The binder covered a patch of strands and loops on the target, a MATH domain-containing protein from the grasses (Poaceae), where aromatic side chains lay among charged and small residues. The binder was an 87-residue minibinder. Every structure and binding outcome here was predicted, and none was measured.

Target sequence: MAPSATPVRMSLTAAATREIIFDVEGYTATKTMSDGRGYFQSDKFTVGGYDWAVRYYPESGGVYVSVTLVLLSELSKDAGHEVRVRFVSVLQDRHGERPPERWRSASHVFSGYGQEWGFWRYVTHDVLEDPDFIVGDCFTLVCTVSVLQKPVLGG

Starting binder sequence: MTIEEFAAEFRRLLRALNAEPDPDSERSRELRRQIEELFDRYFEEHPEKANDPDALEVFQDLFQEEGAGFYLVREGGKVKGRYNPRQ

Computed backbone of the complex, before any changes:
Amino acid sequence: MAPSATPVRMSLTAAATREIIFDVEGYTATKTMSDGRGYFQSDKFTVGGYDWAVRYYPESGGVYVSVTLVLLSELSKDAGHEVRVRFVSVLQDRHGERPPERWRSASHVFSGYGQEWGFWRYVTHDVLEDPDFIVGDCFTLVCTVSVLQKPVLGG
Amino acid sequence: MTIEEFAAEFRRLLRALNAEPDPDSERSRELRRQIEELFDRYFEEHPEKANDPDALEVFQDLFQEEGAGFYLVREGGKVKGRYNPRQ
């Protein structure tokens, strides 16, 4: 059974918070690939009862890597449903540590299926290509997604 | 059009839409159509902006104004506006 990140005591579900480890192998190739979209997308995952994916953009504006979150669940079009999320992404170093200066954190309210939001200027290529982060043409992003849910009594 | 002109027009249309008392009126539907056309026109004129991090951050900021319910989606190489009203 896979471990789950369960940071919220009041959560009705264990999936109110989830950590996603995004290992990029073949970093150099990802910078030169063209598939017509310009990004790579994680497998779909569920947090707070909603489906999500993380997108990695190896080339954004010629100097950046971008990291974004995509909502992959339909929300009610008539009721104005919204999903409040805290998204954290950290660039893990070669020692497996997660230095605070290499993480970004922000909150956002998602309004509907397919909405993408996140860190378009996440990190520059110069910073990422430092040997502290790239080993064997690989690097690791650790993403944390937290969905605010209403507390449930007895929970 | 520049991204500043786009943002100004988006805000103008959004405020007009939010002032409509009936979200199902013909006027409300027309305003939504105009906002979608504004997005379509901008990205047709500036296809490179779909991958420009500075522009994309401007669009993210617009999502936060006035609880708009508008957001961008990416379908292949194209960016489209969508609407799901917030309460």
């Amino acid at each position: 059974m896979a471990p789950s990140a369960t940071p919220v005591r009041m959560s009705l579900t264990a999936a109110a918070t989830r950590e996603i480890i995004f290992d990029v192998e073949g970093y150099t190739a990802t910078k030169t690939m063209s598939d017509g979209r310009g990004y790579f997308q994680s497998d779909k995952f569920t947090v707070g009862g909603y489906d999500w994916a993380v997108r990695y953009y190896p080339e954004s504006g010629g100097v950046y890597v971008s990291v974004t979150l995509v909502l992959l669940s339909e929300l009610s079009k008539d009721a104005g449903h919204e999903v409040r999320v805290r998204f954290v992404s950290v660039l893990q170093d070669r020692h497996g540590e997660r230095p605070p200066e290499r993480w970004r954190s922000a909150s956002h309210v998602f309004s509907g299926y397919g909405q993408e939001w996140g860190f378009w200027r996440y990190v520059t290529h110069d910073v990422l290509e430092d040997p502290d982060f790239i080993v064997g043409d690989c690097f690791t992003l650790v993403c944390t997604v937290s969905v605010l849910q209403k507390p449930v009594l007895g929970g | 059009m520049t991204i500043e002109e786009f943002a100004a027009e988006f805000r103008r249309l959004l405020r007009a839409l939010n002032a409509e008392p009936d979200p199902d009126s013909e006027r409300s539907r027309e305003l939504r159509r105009q906002i979608e056309e504004l997005f379509d026109r901008y990205f047709e004129e500036h296809p490179e902006k779909a991958n420009d991090p500075d522009a994309l951050e401007v669009f993210q900021d617009l999502f936060q104004e006035e609880g708009a319910g508008f957001y961008l989606v990416r379908e292949g190489g194209k960016v489209k506006g969508r609407y799901n009203p917030r309460q």

At the start, the binder's fourth helix lay against target Trp120 and Arg121 and reached His108. Its first strand ran alongside target Ser111 to Glu116, and its C-terminal loop lay near Ser111 and Glu82.

Trial 1, E57Y/F63S/Y71W, ranked far worse than the starting design, and the model could not place it reliably. In helix 4, Glu57 had touched target Trp120 and formed a salt bridge with Arg121, while Phe63 had made no stable contact. In strand 1, Tyr71 had rested against target Ser111, Gly112 and Gln115. Larger rings may have crowded the interface, or losing Phe63 may have loosened the fold.

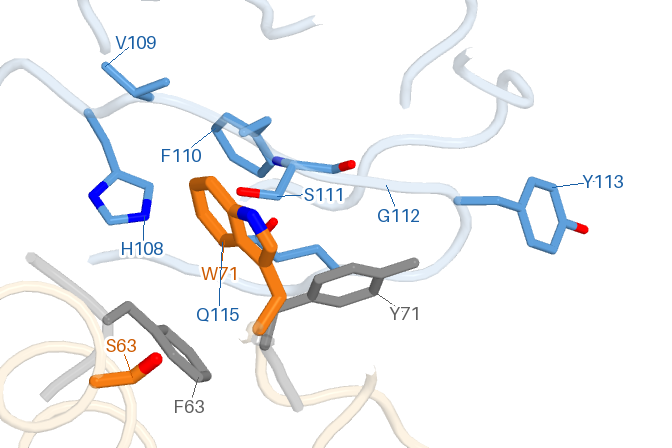
Y71W and F63S overlaid on the earlier pose near target Ser111, Gly112 and Gln115, with old side chains gray, new ones orange and target residues blue. Dashes in these pictures mark polar contacts in a single prediction; the text counts only contacts that most of the models share.

In trial 2, E57F/R82N/Q87H also ranked far lower, with no dependable pose. Arg82 in strand 2 had lain off the interface, and terminal Gln87 had only grazed target Asp78 and Gly80. A rigid ring at position 57, beside target Trp120 and Arg121, was therefore the likeliest cause, though it was not tested alone.

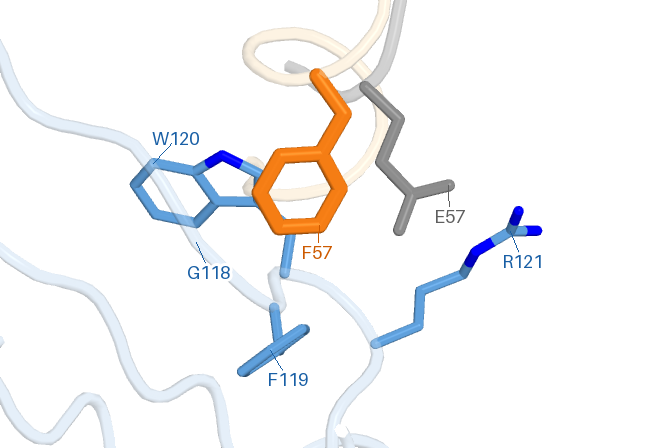
E57F overlaid on the earlier pose beside target Trp120 and Arg121.

Trial 3, E57Q, was more likely to bind, by the model, and became the running best. Gln57 gave up the salt bridge but lay against both target Trp120 and Arg121, while binder Pro53 lost its contact with Arg121. Glutamine keeps the size of glutamate without its charge. That may have suited a site partly covered by an indole ring, especially as binder Asp54 already paired with Arg121.

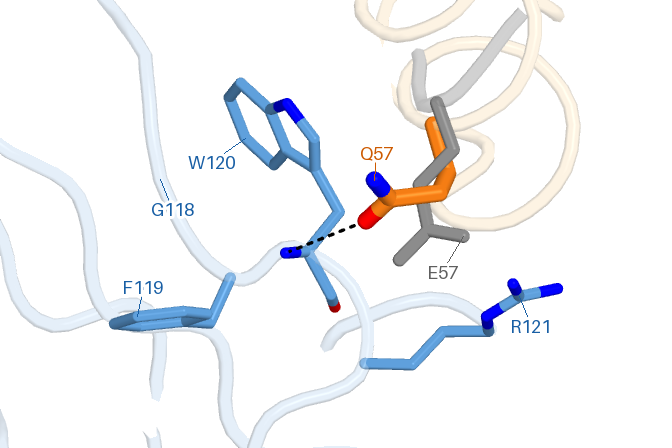
E57Q beside target Trp120 and Arg121.

With E36I/Q64E/E66S/R82K, trial 4 ranked higher and replaced the running best. Only position 64, in helix 4, touched the target. Gln64 had leaned on target His108 and hydrogen-bonded to Trp117 and the Ser107 backbone; Glu64 stayed against His108 and hydrogen-bonded to it instead. Binder Gln60 also gained a contact with target Trp120. A carboxylate is a good acceptor for histidine, but the other three mutations may have contributed.

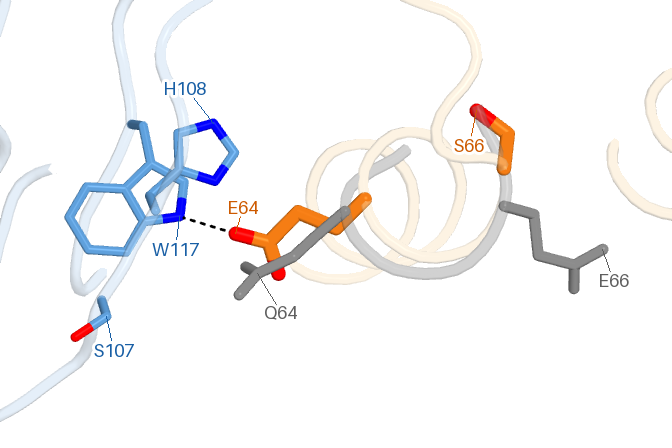
Q64E and E66S near target Ser107, His108 and Trp117.

Trial 5, I3L/F43M/N84K, ranked about the same and was not kept. Positions 3 and 43, in helices 1 and 2, lay off the interface. In the C-terminal loop, Lys84 retained the contact and backbone hydrogen bond that Asn84 had made with target Ser111, and also reached the Ser76 backbone. The added bond brought no evident gain.

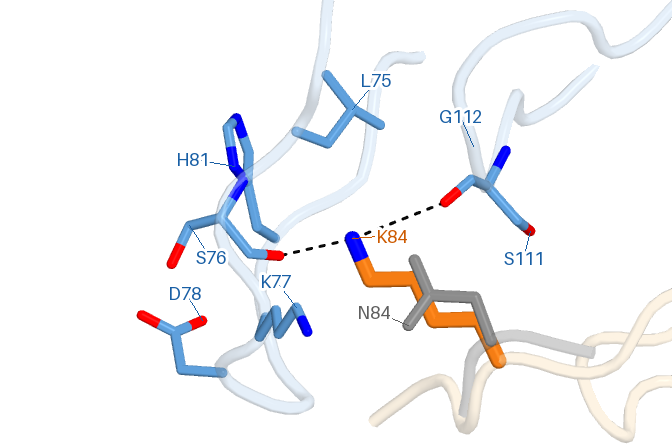
N84K near target Ser76 and Ser111.

A50G, in trial 6, left the ranking essentially unchanged, and the running best stood. Neither alanine nor glycine at this helix 3 position made a lasting contact with the target.

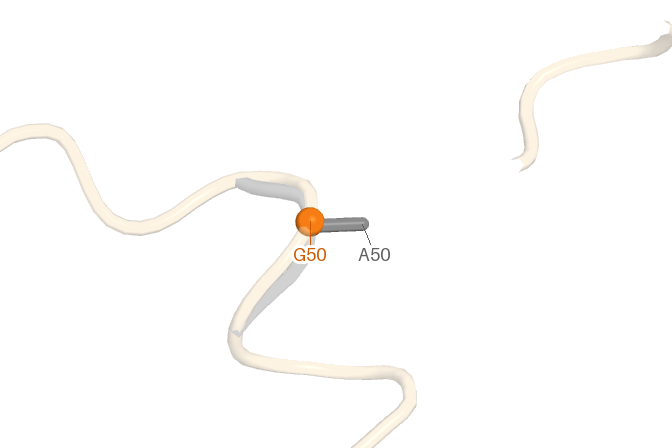
A50G, with no target residue close enough to be drawn.

Trial 7, L56I/Y71R/V73I, was far less likely to bind, by the model, and its placement was uncertain. Leu56 in helix 4 had touched target Trp120, while Tyr71 and Val73 had covered the target's Ser111 to Gln115 stretch, with Val73 against Gly114. Arginine may have fitted that surface less well than a flat ring, and isoleucine is less suited to a helix than leucine.

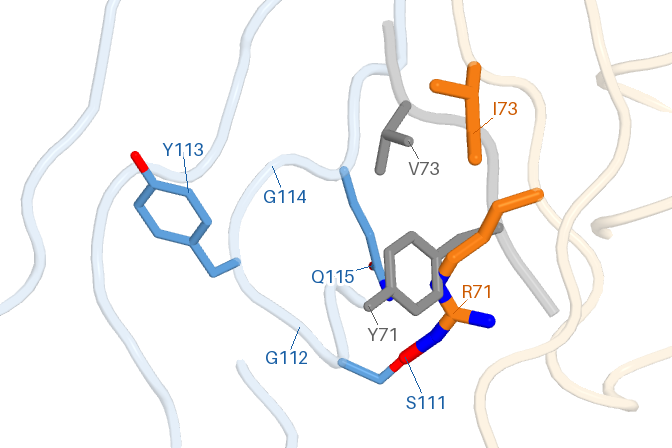
Y71R and V73I near target Ser111, Gly112, Gly114 and Gln115.

In trial 8, D54N/L56Q/E64I/Q87M ranked far worse and yielded no trustworthy complex. The mutations removed the charge that paired Asp54 with target Arg121, made the residue against Trp120 polar, and left position 64 without a side-chain acceptor for His108. Gln87 had rested on target Gly80. Any of the three changes in helix 4 could have been responsible.

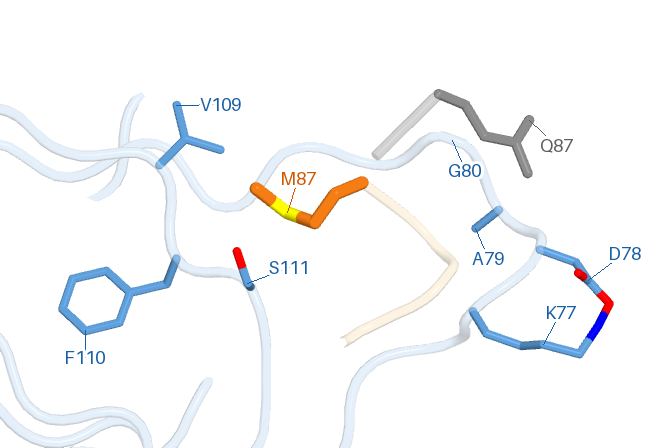
Q87M overlaid on the earlier pose near target Gly80.

Trial 9 combined N51L/Q60R/R74Y/Q87F and ranked far lower, without a settled pose. Gln60 in helix 4 had sat against target Trp117 and Trp120, hydrogen-bonding to Trp120 and the Gly118 backbone. Arg74 in strand 1 had touched target Tyr39, hydrogen-bonded to Tyr57 and paired with Glu116. Disturbing both networks probably mattered more than the changes at Asn51 in helix 3, whose backbone had bonded to target Gly61, or at Gln87.

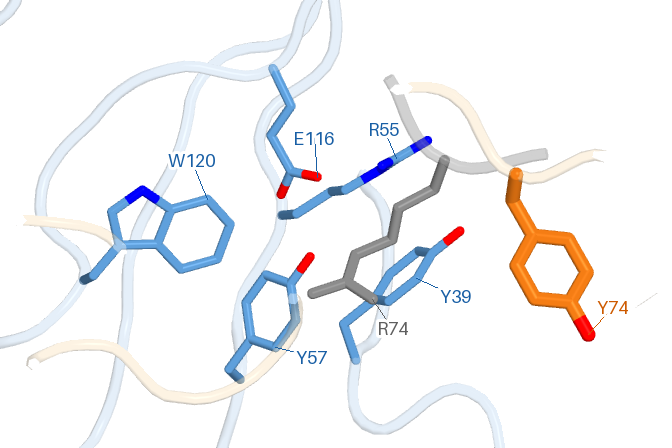
R74Y overlaid on the earlier pose near target Tyr39, Arg55, Tyr57 and Glu116.

N51D/Q57E/E64N, in trial 10, ranked far worse. Glu57 restored the salt bridge to target Arg121 and added hydrogen bonds to the target backbone, and Asn64 still bonded to His108. However, Asp51 lost the backbone bond to target Gly61, and Gln60 lost its contact against Trp120. The contacts did not clearly explain so large a drop, although its direction agreed with the preference for neutral Gln57 in trial 3.

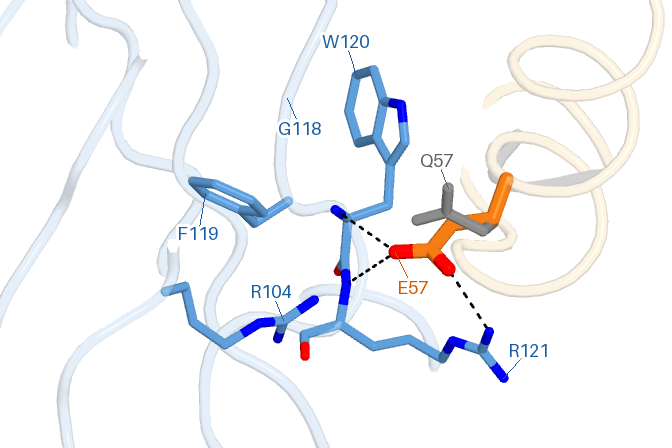
Q57E beside target Trp120 and Arg121.

Trial 11, Q57G/Y71F/L72Q/R74L, fell far below the running best and could not be positioned with confidence. Glycine removed the side chain against target Trp120 and Arg121, and Leu74 could neither pair with Glu116 nor bond to Tyr57. Strand 1 also lost the Tyr71 hydroxyl and became more polar at Leu72, whose backbone had bonded to target Glu116. These effects could not be separated.

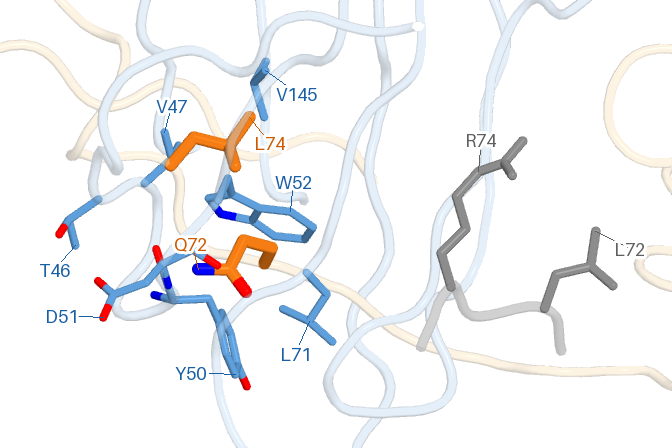
R74L and L72Q overlaid on the earlier pose, with target Tyr50, Asp51 and Trp52 among the residues drawn.

For trial 12, D54Y/Q57M/G69Y/Y71R ranked far lower, leaving the pose unresolved. Tyr54 could not form the salt bridge to target Arg121, Met57 lacked the amide of glutamine, and Arg71 again replaced the strand's ring. Loop residue Gly69 had only brushed target Ser111, and tyrosine there may have added crowding or backbone strain.

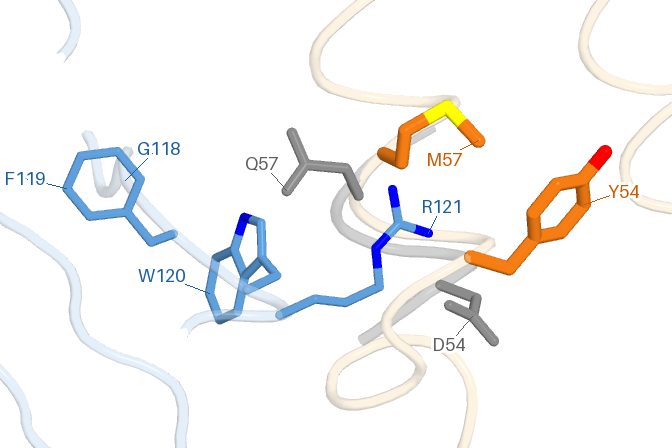
Q57M and D54Y overlaid on the earlier pose near target Trp120 and Arg121.

Trial 13, L72M/R74Y/R86K, was far less likely to bind, by the model, and the pose shifted. Met72 touched target Trp120 but lost the backbone bond to Glu116. Tyr74 lay against target Tyr57 and made a backbone hydrogen bond with Arg55, but the Glu116 salt bridge was gone. Lys86 lost the hold that Arg86 had on target Val109, and binder Pro53, Tyr71 and Gln87 each lost a contact. Release of Glu116 plausibly let the binder slip.

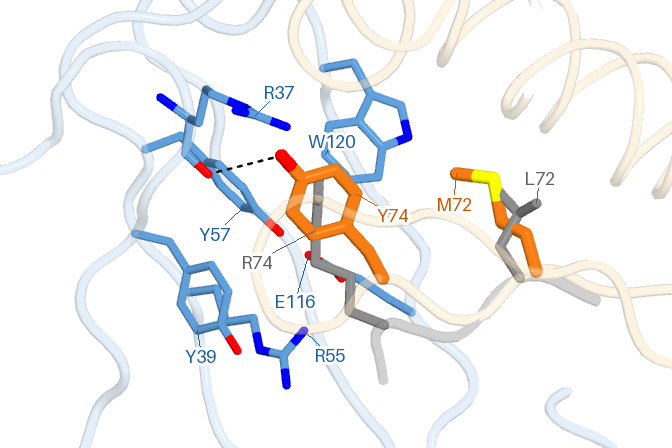
R74Y and L72M near target Tyr39, Arg55, Tyr57, Glu116 and Trp120.

In trial 14, N51S/L72P/R86E ranked far worse, and no reliable pose emerged. Proline lacks a backbone NH and distorts strands, so Pro72 probably disrupted the pairing with target Glu116. Glu86 reversed the charge of a loop residue that had bonded to the target's Val109 backbone, while Ser51 altered the residue beside target Gly61.

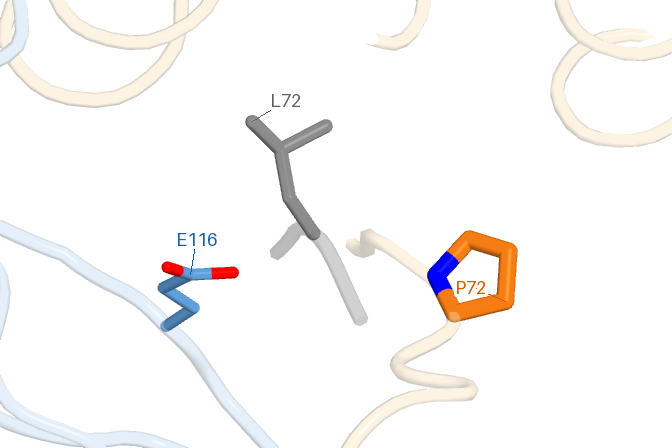
L72P overlaid on the earlier pose beside target Glu116.

Trial 15, R32V/V79L/G81M, ranked better and became the running best. Neither position 32 in helix 2 nor positions 79 and 81 in strand 2 made a stable target contact before or after, so contacts did not explain the gain. The more hydrophobic side chains may have steadied the binder's own fold.

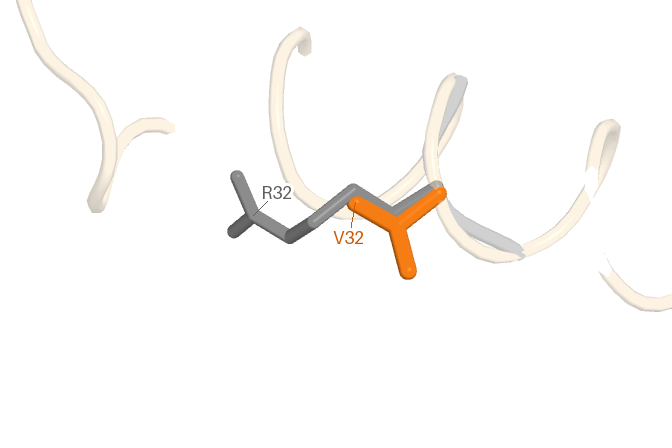
R32V, with no target residue close enough to be drawn.

The design from trial 15 was the best overall. It carried R32V/E36I/E57Q/Q64E/E66S/V79L/G81M/R82K, ranked far better than the start, and had a confidently predicted interface.

Final binder sequence: MTIEEFAAEFRRLLRALNAEPDPDSERSRELVRQIIELFDRYFEEHPEKANDPDALQVFQDLFEESGAGFYLVREGGKLKMKYNPRQ

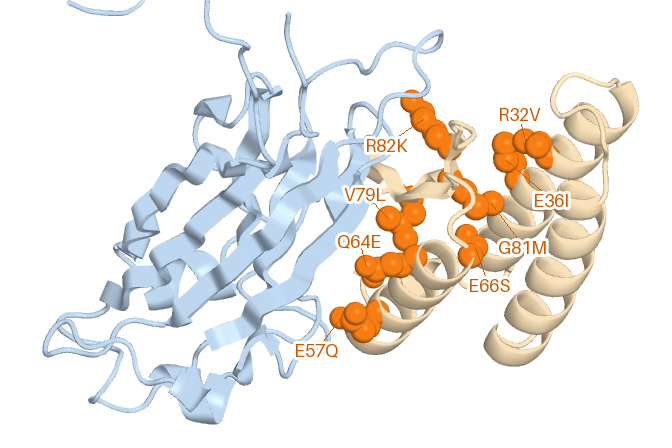
The whole final complex, with the target pale blue, the binder pale orange and side chains that differ from the start as orange spheres.

Overall, the predictions favored a helix fitted around target Trp120 and Arg121: Pro53 and Leu56 for nonpolar contact, acidic Asp54 for the salt bridge, neutral Gln57, and Gln60 as a hydrogen-bonding amide against Trp117 and Trp120. Glu64 supplied an acceptor for target His108. In the strand, they favored aromatic Tyr71 and compact Val73 over target Ser111 to Gln115, Leu72 with its backbone paired to Glu116, and Arg74 linking Glu116 and Tyr57. In the terminal loop, asparagine or lysine served at position 84, and Arg86 held target Val109 and Ser111.

The changes to avoid, by these predictions, were a charge or a ring at binder position 57, loss of the charge at 54 or 74, and replacement of Tyr71 or Leu72. Only the preference for glutamine over glutamate at 57 was isolated; the rest was inferred from contacts and combined mutations.